# Antibody Fv replacements against a Bacteroidota ArsR family transcriptional regulator

Target ArsR family regulator (residues unprefixed): MELLEVIKSLSNETRLNILKWLKDPYAHFPKEELSEEALELGVCVSDIAKKAGMSVPTVSDYLKTMAVANILIATRRGQWTYYKRNEQLLQELAMHIKNVL

Starting Fv (H: heavy, L: light, each numbered sequentially along its chain): VH: EVQLVQSGAEVKKPGSSVKVSCKASGGNFRKFVISWVRQAPGQGLEWMGGYFIPANRKNYAQKFQGRVTITADESTSTAYMELSSLRSEDTAVYYCARDDNIKNLGQDVPSELTIYWGQGTLVTVSS VL: DIQMTQSPSSLSASVGDRVTITCRASQSDDDDLNWYQQKPGKAPKLLIYDASSLQSGVPSRFSGSGSGTDFTLTISSLQPEDFATYYCQQNLYDQMTFGQGTKLEIK

Predicted starting complex, target first:
Amino acid sequence: MELLEVIKSLSNETRLNILKWLKDPYAHFPKEELSEEALELGVCVSDIAKKAGMSVPTVSDYLKTMAVANILIATRRGQWTYYKRNEQLLQELAMHIKNVL
Amino acid sequence: EVQLVQSGAEVKKPGSSVKVSCKASGGNFRKFVISWVRQAPGQGLEWMGGYFIPANRKNYAQKFQGRVTITADESTSTAYMELSSLRSEDTAVYYCARDDNIKNLGQDVPSELTIYWGQGTLVTVSS
Amino acid sequence: DIQMTQSPSSLSASVGDRVTITCRASQSDDDDLNWYQQKPGKAPKLLIYDASSLQSGVPSRFSGSGSGTDFTLTISSLQPEDFATYYCQQNLYDQMTFGQGTKLEIK
């Protein structure tokens, strides 16, 4: 885990909100836009952008920043890109904050 | 062993609609990304729209928004593209394409991609 | 919207020549870039994926390079069967986008 890069990636209100929304997609995204098969991949960029009230290119840049920091896992299906939380990394971060910092 | 077979050529009048079918054999139809791409005579390839079937997600090129509808019938493994309000400029070969790939960013590149194309359907719009 | 510009739009070359075709994308964030070959009356055929990976069954004289917004398809020694139109293609922001094409004619 690259701790400084993770913390830098999280020091943004929108990126923190994205993490919260991706923790429980059924609580934050219309059920019509969710499917069981797609939820294994996460939520697509356009749905996240719609929730954030921002353009797709802008949200895509935020999501890429978080994926480079390994906070999110990105999966591509054709022209669609899906993002989900990297739960292993987030657990490591929580343990590091508790036990080291 | 995977084939995409499209419906036959059609001649249409301006103002009408056309519905082209694309029947897939092999693979799991529910796992597909289907795209529709057209090519006017002597022109390049033009994407019209796509359908990520597992997520029930569709997107259409802005040029065709409001005129194109992409659907699928899982029981027959068939995708459809319907284009309404036809004009002579819509004369083209219409292709369906299927993408089965799952790409996890940051992982090794696969040794090949699984992408298939239908044979094309000529739609002629004339009065 | 994403736009892809190929150069040149047409090209004449002799058998055995080294041929280079370029593609410039208006947007890139390390997404797929593919190269397709299309012969008259046929569906497109995938040659190169992910900018530089050779598709199975494609001759090794074809290669791709580039990153970001600038990409190149190279044919190291042109063969008679390479007479075709070539397209670059990108998947980005829920869209599939093609370049306008490069028509390769054999002298």

All structures and outcomes here came from computation, and none was measured by experiment.

## Round 1: H:N101Y

The sequence containing H:N101Y was predicted to bind far more loosely than the start. In CDR-H3, the asparagine had made a backbone hydrogen bond with R77, whereas the tyrosine lay against R76. The bond from H:S35 to Q79 also disappeared, suggesting that the ring disturbed the surrounding fit. The start remained the running best.

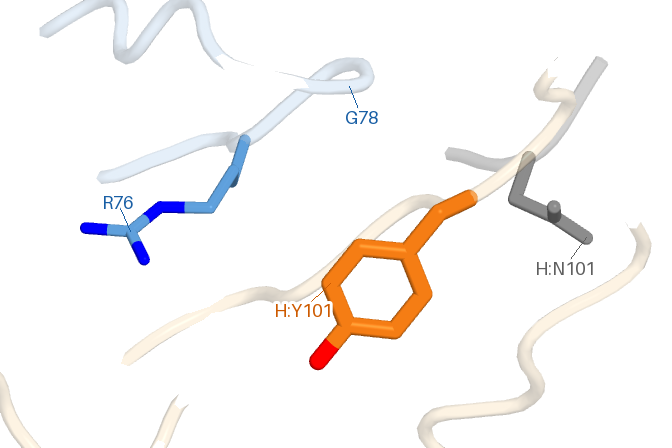
H:N101Y beside target R76 and G78, with the old side chain gray, the new one orange and target residues blue. Only one of the repeated predictions is pictured each time, with dashes for its possible hydrogen bonds; the description keeps to bonds found in a majority of the models.

## Round 2: H:Y51W, H:R57P, L:D31L, L:D32F

These changes seemed to hurt predicted binding badly and were dropped. H:R57 in CDR-H2 had formed a salt bridge with D47 and a hydrogen bond with S46, which a proline side chain cannot supply. The variant could not be placed reliably on the target, so the cause stayed uncertain.

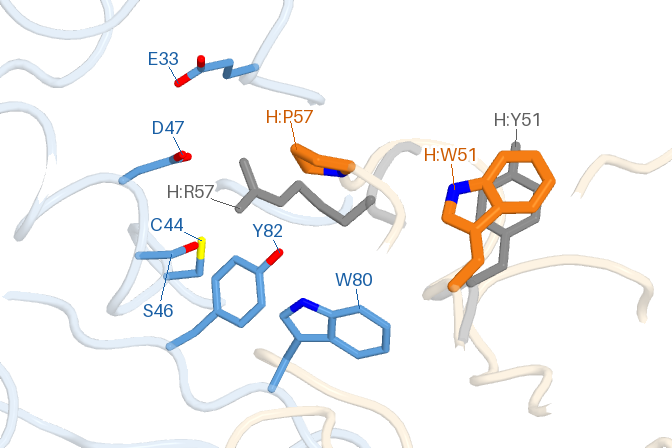
H:R57P and H:Y51W laid onto the earlier pose, near target S46, D47 and W80.

## Round 3: H:K58F, H:N59D, H:D99N, L:Y93F

With these replacements introduced, the model showed much looser binding. H:D59 gained a hydrogen bond to W80, H:N99 settled against G78, and L:F93 kept the tyrosine's contacts with V56, P57 and S60. H:S35 again lost Q79, but the contacts did not otherwise explain so large a drop. The set was discarded.

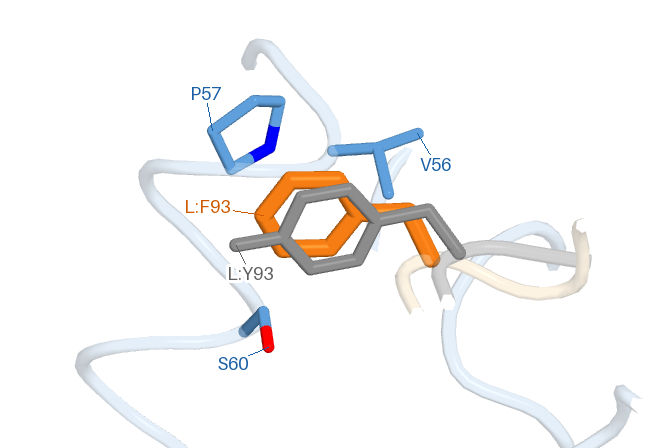
L:Y93F beside target V56, P57 and S60.

## Round 4: H:F52V, L:D32E, L:N91R, L:D94T

This form of the binder was predicted to grip far less tightly and was not kept. H:F52 had rested against L41, R77, W80 and Y82, while L:N91 and L:D94 in CDR-L3 had engaged the stretch from R76 to W80. Valine may have left a gap, and arginine may have been repelled by R76, but no trustworthy pose emerged to check either idea.

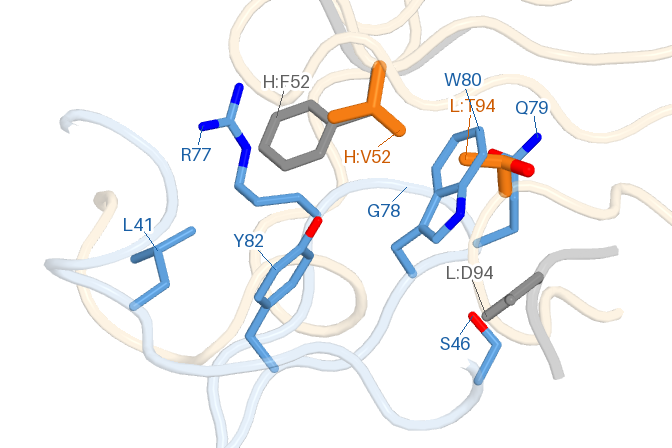
H:F52V and L:D94T laid onto the earlier pose, near target L41, S46, R77, W80 and Y82.

## Round 5: H:P54L

The sequence containing H:P54L bound more tightly in the prediction. The CDR-H2 proline had offered a backbone hydrogen bond to target S35, while leucine reached the helical residues E37 and A38, probably burying more surface. Nearby, H:R57 traded its bond to S46 for one to the E33 backbone. This became the running best.

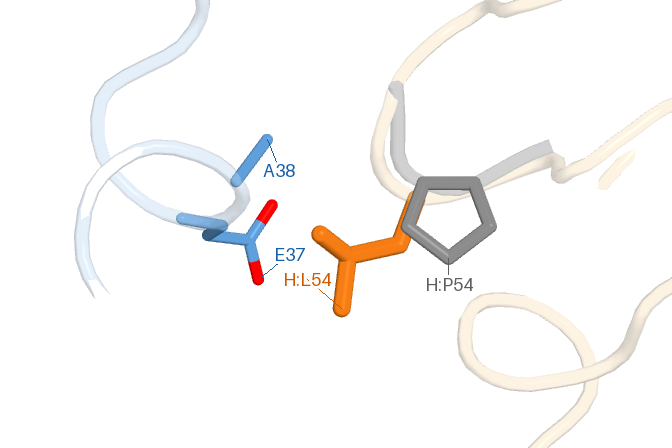
H:P54L beside target E37 and A38.

## Round 6: H:V33T, H:D99G, H:L105G, L:D94N

These changes appeared to do serious harm to modelled binding and were rejected. H:T33 kept the valine's contacts, but H:G105 let go of A74, and L:N94 only grazed the aspartate's former partners. The backbone pairing of H:K103 with R76 also vanished. The glycines may have made CDR-H3 too flexible to lie along the target's strand, though no replacement was tested alone.

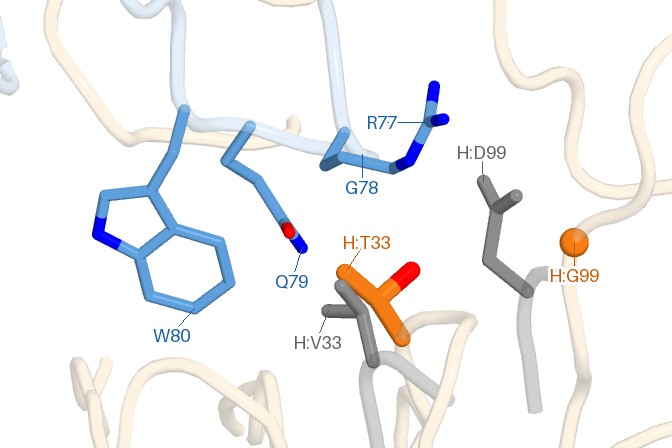
H:V33T and H:D99G near target R77, G78, Q79 and W80.

## Round 7: L:D32E

Introducing L:D32E left predicted binding about steady. Both acids formed a salt bridge from CDR-L1 to R76, so the charge probably mattered more than the side chain's length. The running best kept L:D32.

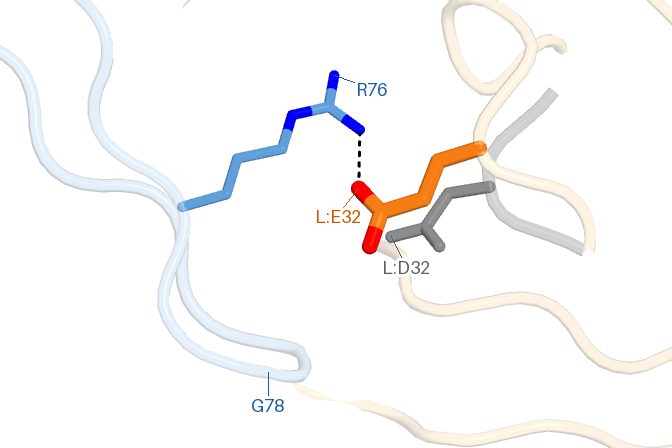
L:D32E beside target R76 and G78.

## Round 8: H:R57K, H:I102E, H:G106Y, L:Y93H

This form gripped the target more tightly in the model, and all its replacements entered the running best. In CDR-H3, H:E102 lay against T75 and R77 and added a salt bridge to R77 that isoleucine could not make. H:Y106 covered K64, A67, V68 and A74, where glycine had made no lasting contact. H:K57 and L:H93 preserved their predecessors' contacts. The CDR-H3 pair therefore looked the likelier source of the gain, although this round could not separate the effects.

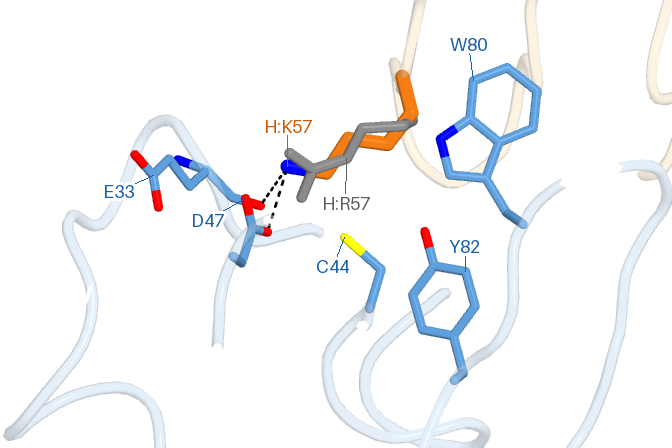
H:R57K near target E33, D47 and W80.

## Round 9: H:V33L, H:K103R, L:D30L, L:D94E

The sequence containing these replacements was computed to bind more loosely and was set aside. L:L30 gave up the salt bridge to K64, H:R103 brought its positive charge close to R76, and H:L33 lost touch with R77 and G78. Any of these could have outweighed the extra hydrogen bonding of L:E94 to S46 and W80.

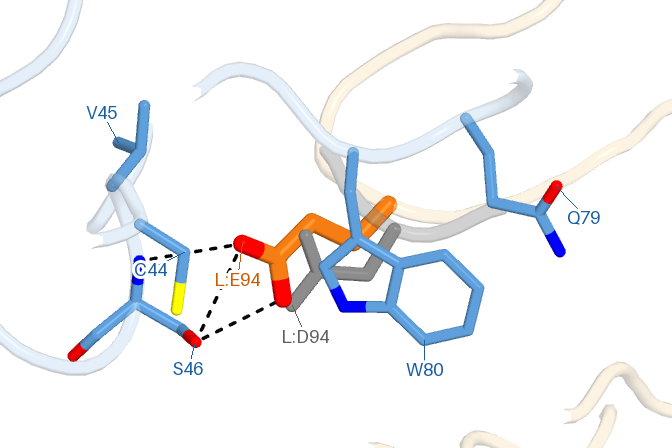
L:D94E beside target S46, Q79 and W80.

## Round 10: H:N104I

The H:N104I change seemed to help predicted binding. Asparagine had only brushed A74 and T75, whereas isoleucine lay across I73 and T75. Its branched, nonpolar side chain plausibly suited this face of the strand. Further along CDR-H3, H:Q107 gained a hydrogen bond to the A67 backbone and contact with N70. The variant became the running best.

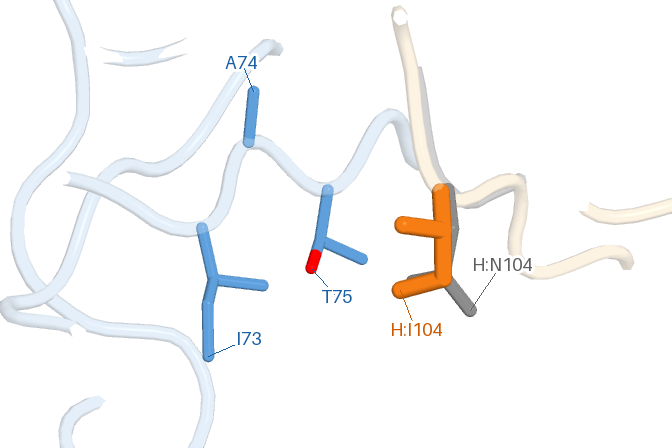
H:N104I beside target I73, A74 and T75.

## Round 11: H:G50L

Once H:G50L was introduced, computed binding loosened. Leucine pressed against Q79 and W80, which the CDR-H2 glycine had scarcely reached, but H:S35 lost Q79, H:V33 lost W80 and H:K57 lost E33. The added bulk apparently displaced useful contacts, and glycine was retained.

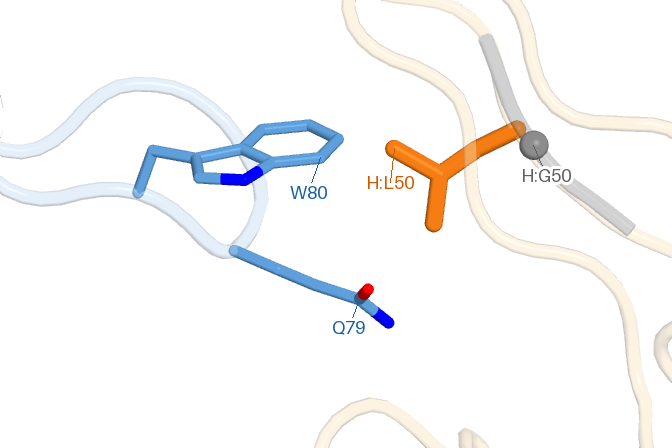
H:G50L near target Q79 and W80, with the old binder laid onto the new pose.

## Round 12: H:V33L

The H:V33L form was predicted to grip less tightly. Valine in CDR-H1 had fitted against R77, G78 and W80, while leucine shifted to Q79 and W80. The bond from H:S35 to Q79 and the salt bridge from H:E102 to R77 both broke, suggesting that leucine was too long for the space. Valine stayed.

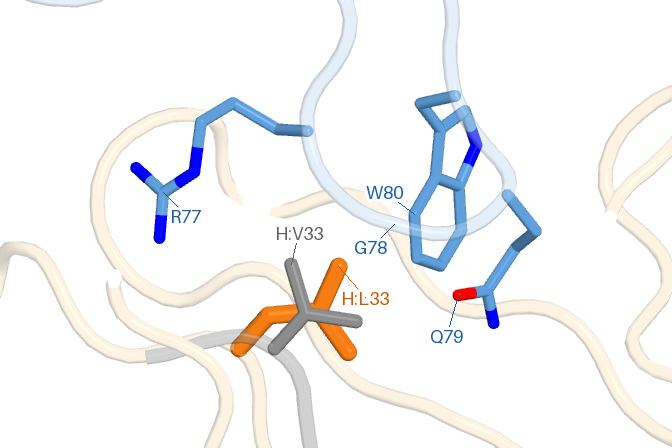
H:V33L beside target R77, G78, Q79 and W80.

## Round 13: H:L105F

The sequence containing H:L105F bound more loosely in the model. Phenylalanine kept the leucine's contacts with A74 and R76, but H:I104 came away from T75, and H:Y106 from K64 and A74. The ring seemed to fit at its neighbors' expense, and leucine was kept.

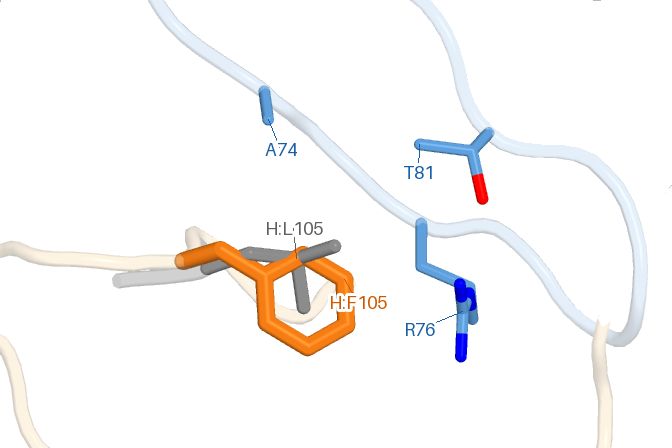
H:L105F near target A74, R76 and T81.

## Round 14: H:F52E, H:N59L, H:D99K, H:E102Q

These changes appeared to weaken predicted binding greatly and were dropped. H:E52 formed a salt bridge with R77 but lost the ring's contacts with L41 and Y82. H:Q102 lacked the earlier bridge to R77, and L:D29 left R76 and came near the like-charged D61. Putting a charge into a largely hydrophobic patch was one plausible cost among several.

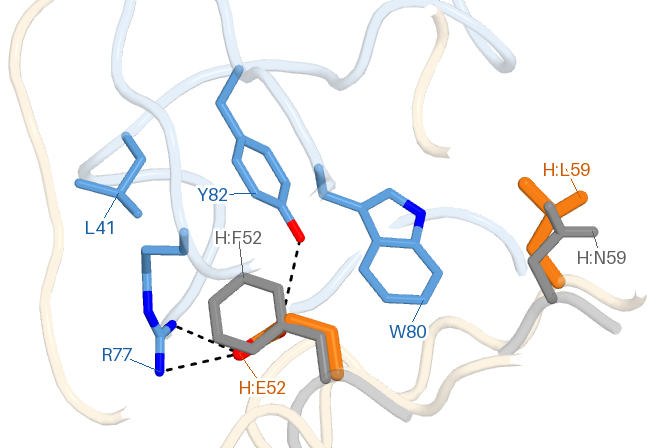
H:F52E and H:N59L near target L41, R77, W80 and Y82.

## Round 15: L:H93Y

With L:H93Y introduced, modelled binding held roughly steady. The restored tyrosine met V56 and P57 just as histidine had, so either ring seemed adequate against this helix. The running best kept L:H93.

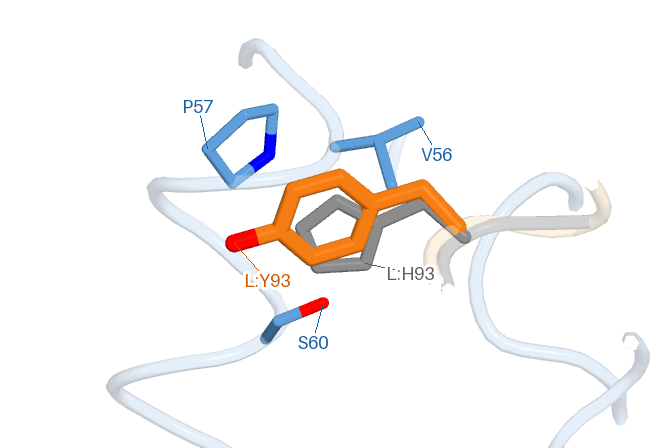
L:H93Y beside target V56, P57 and S60.

## Round 16: H:K57R, H:I104N, H:S111T, L:D94E

This form was expected to grip less tightly and was not carried forward. H:R57 and L:E94 kept the existing partners, and H:T111 stayed clear of the target. H:N104 surrendered the close fit to I73 and T75, while H:Q107 lost A67 and N70. This mirrored round 10, making H:I104N the likeliest cause.

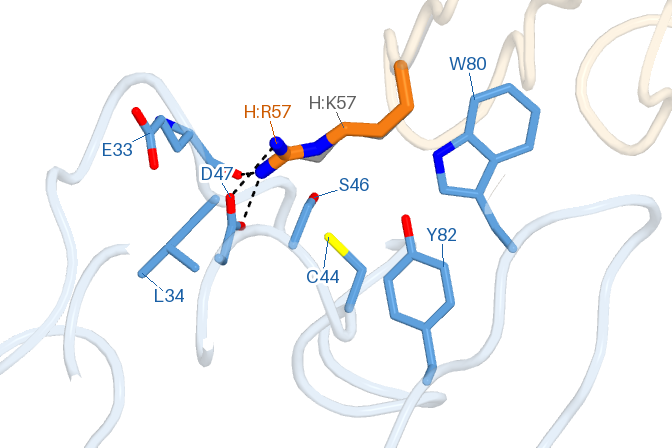
H:K57R near target E33, C44, D47 and W80.

## Round 17: H:E102K

The sequence containing H:E102K was predicted to bind more loosely. Lysine still lay against T75 and R77 but could not form the salt bridge, supporting the inference that a negative charge was useful beside R77. Glutamate was retained.

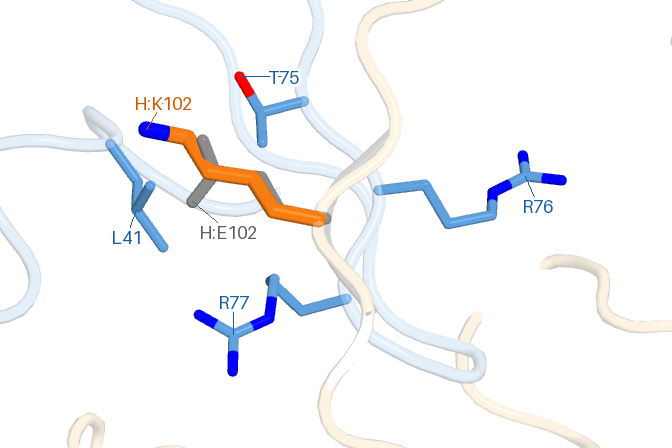
H:E102K near target T75, R76 and R77.

## Final design: H:P54L, H:R57K, H:I102E, H:N104I, H:G106Y, L:Y93H

The overall best combined the replacements from rounds 5, 8 and 10. It was predicted to bind far better than the start, with a confidently modelled interface.

Final sequence: VH: EVQLVQSGAEVKKPGSSVKVSCKASGGNFRKFVISWVRQAPGQGLEWMGGYFILANKKNYAQKFQGRVTITADESTSTAYMELSSLRSEDTAVYYCARDDNEKILYQDVPSELTIYWGQGTLVTVSS VL: DIQMTQSPSSLSASVGDRVTITCRASQSDDDDLNWYQQKPGKAPKLLIYDASSLQSGVPSRFSGSGSGTDFTLTISSLQPEDFATYYCQQNLHDQMTFGQGTKLEIK

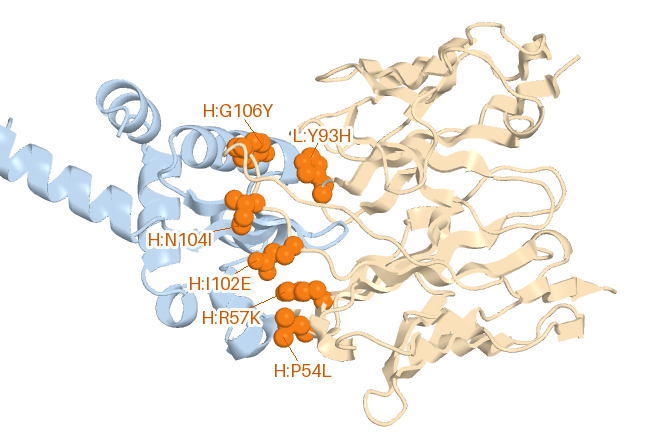
The whole final complex, with the target pale blue, the binder pale orange and side chains that differ from the start as orange spheres.

## What the predictions favored

The predictions favored a binder that followed the target's strands and turn from I73 to Y82. CDR-H3 paired its backbone with R76 and A74 through H:K103 and H:L105. It did best with an acid at H:102 facing R77, a branched hydrophobic residue at H:104 and leucine at H:105. Tyrosine at H:106 extended the interface to the neighboring helix, although its contribution was never isolated.

In CDR-H2, the favored design had an aromatic ring at H:52 against W80 and Y82, leucine at H:54, and a positive residue at H:57 facing D47. The light chain supplied acids at L:29 and L:32 for R76, hydrogen bonds from L:N91 and L:D94, and histidine or tyrosine at L:93.

The predictions disfavored extra bulk at H:33, H:50 and H:101, which each time cost the bond from H:S35 to Q79, as well as phenylalanine at H:105 and a positive charge at H:102. On weaker evidence from grouped replacements, they also argued against adding glycines to CDR-H3 or removing the ring at H:52.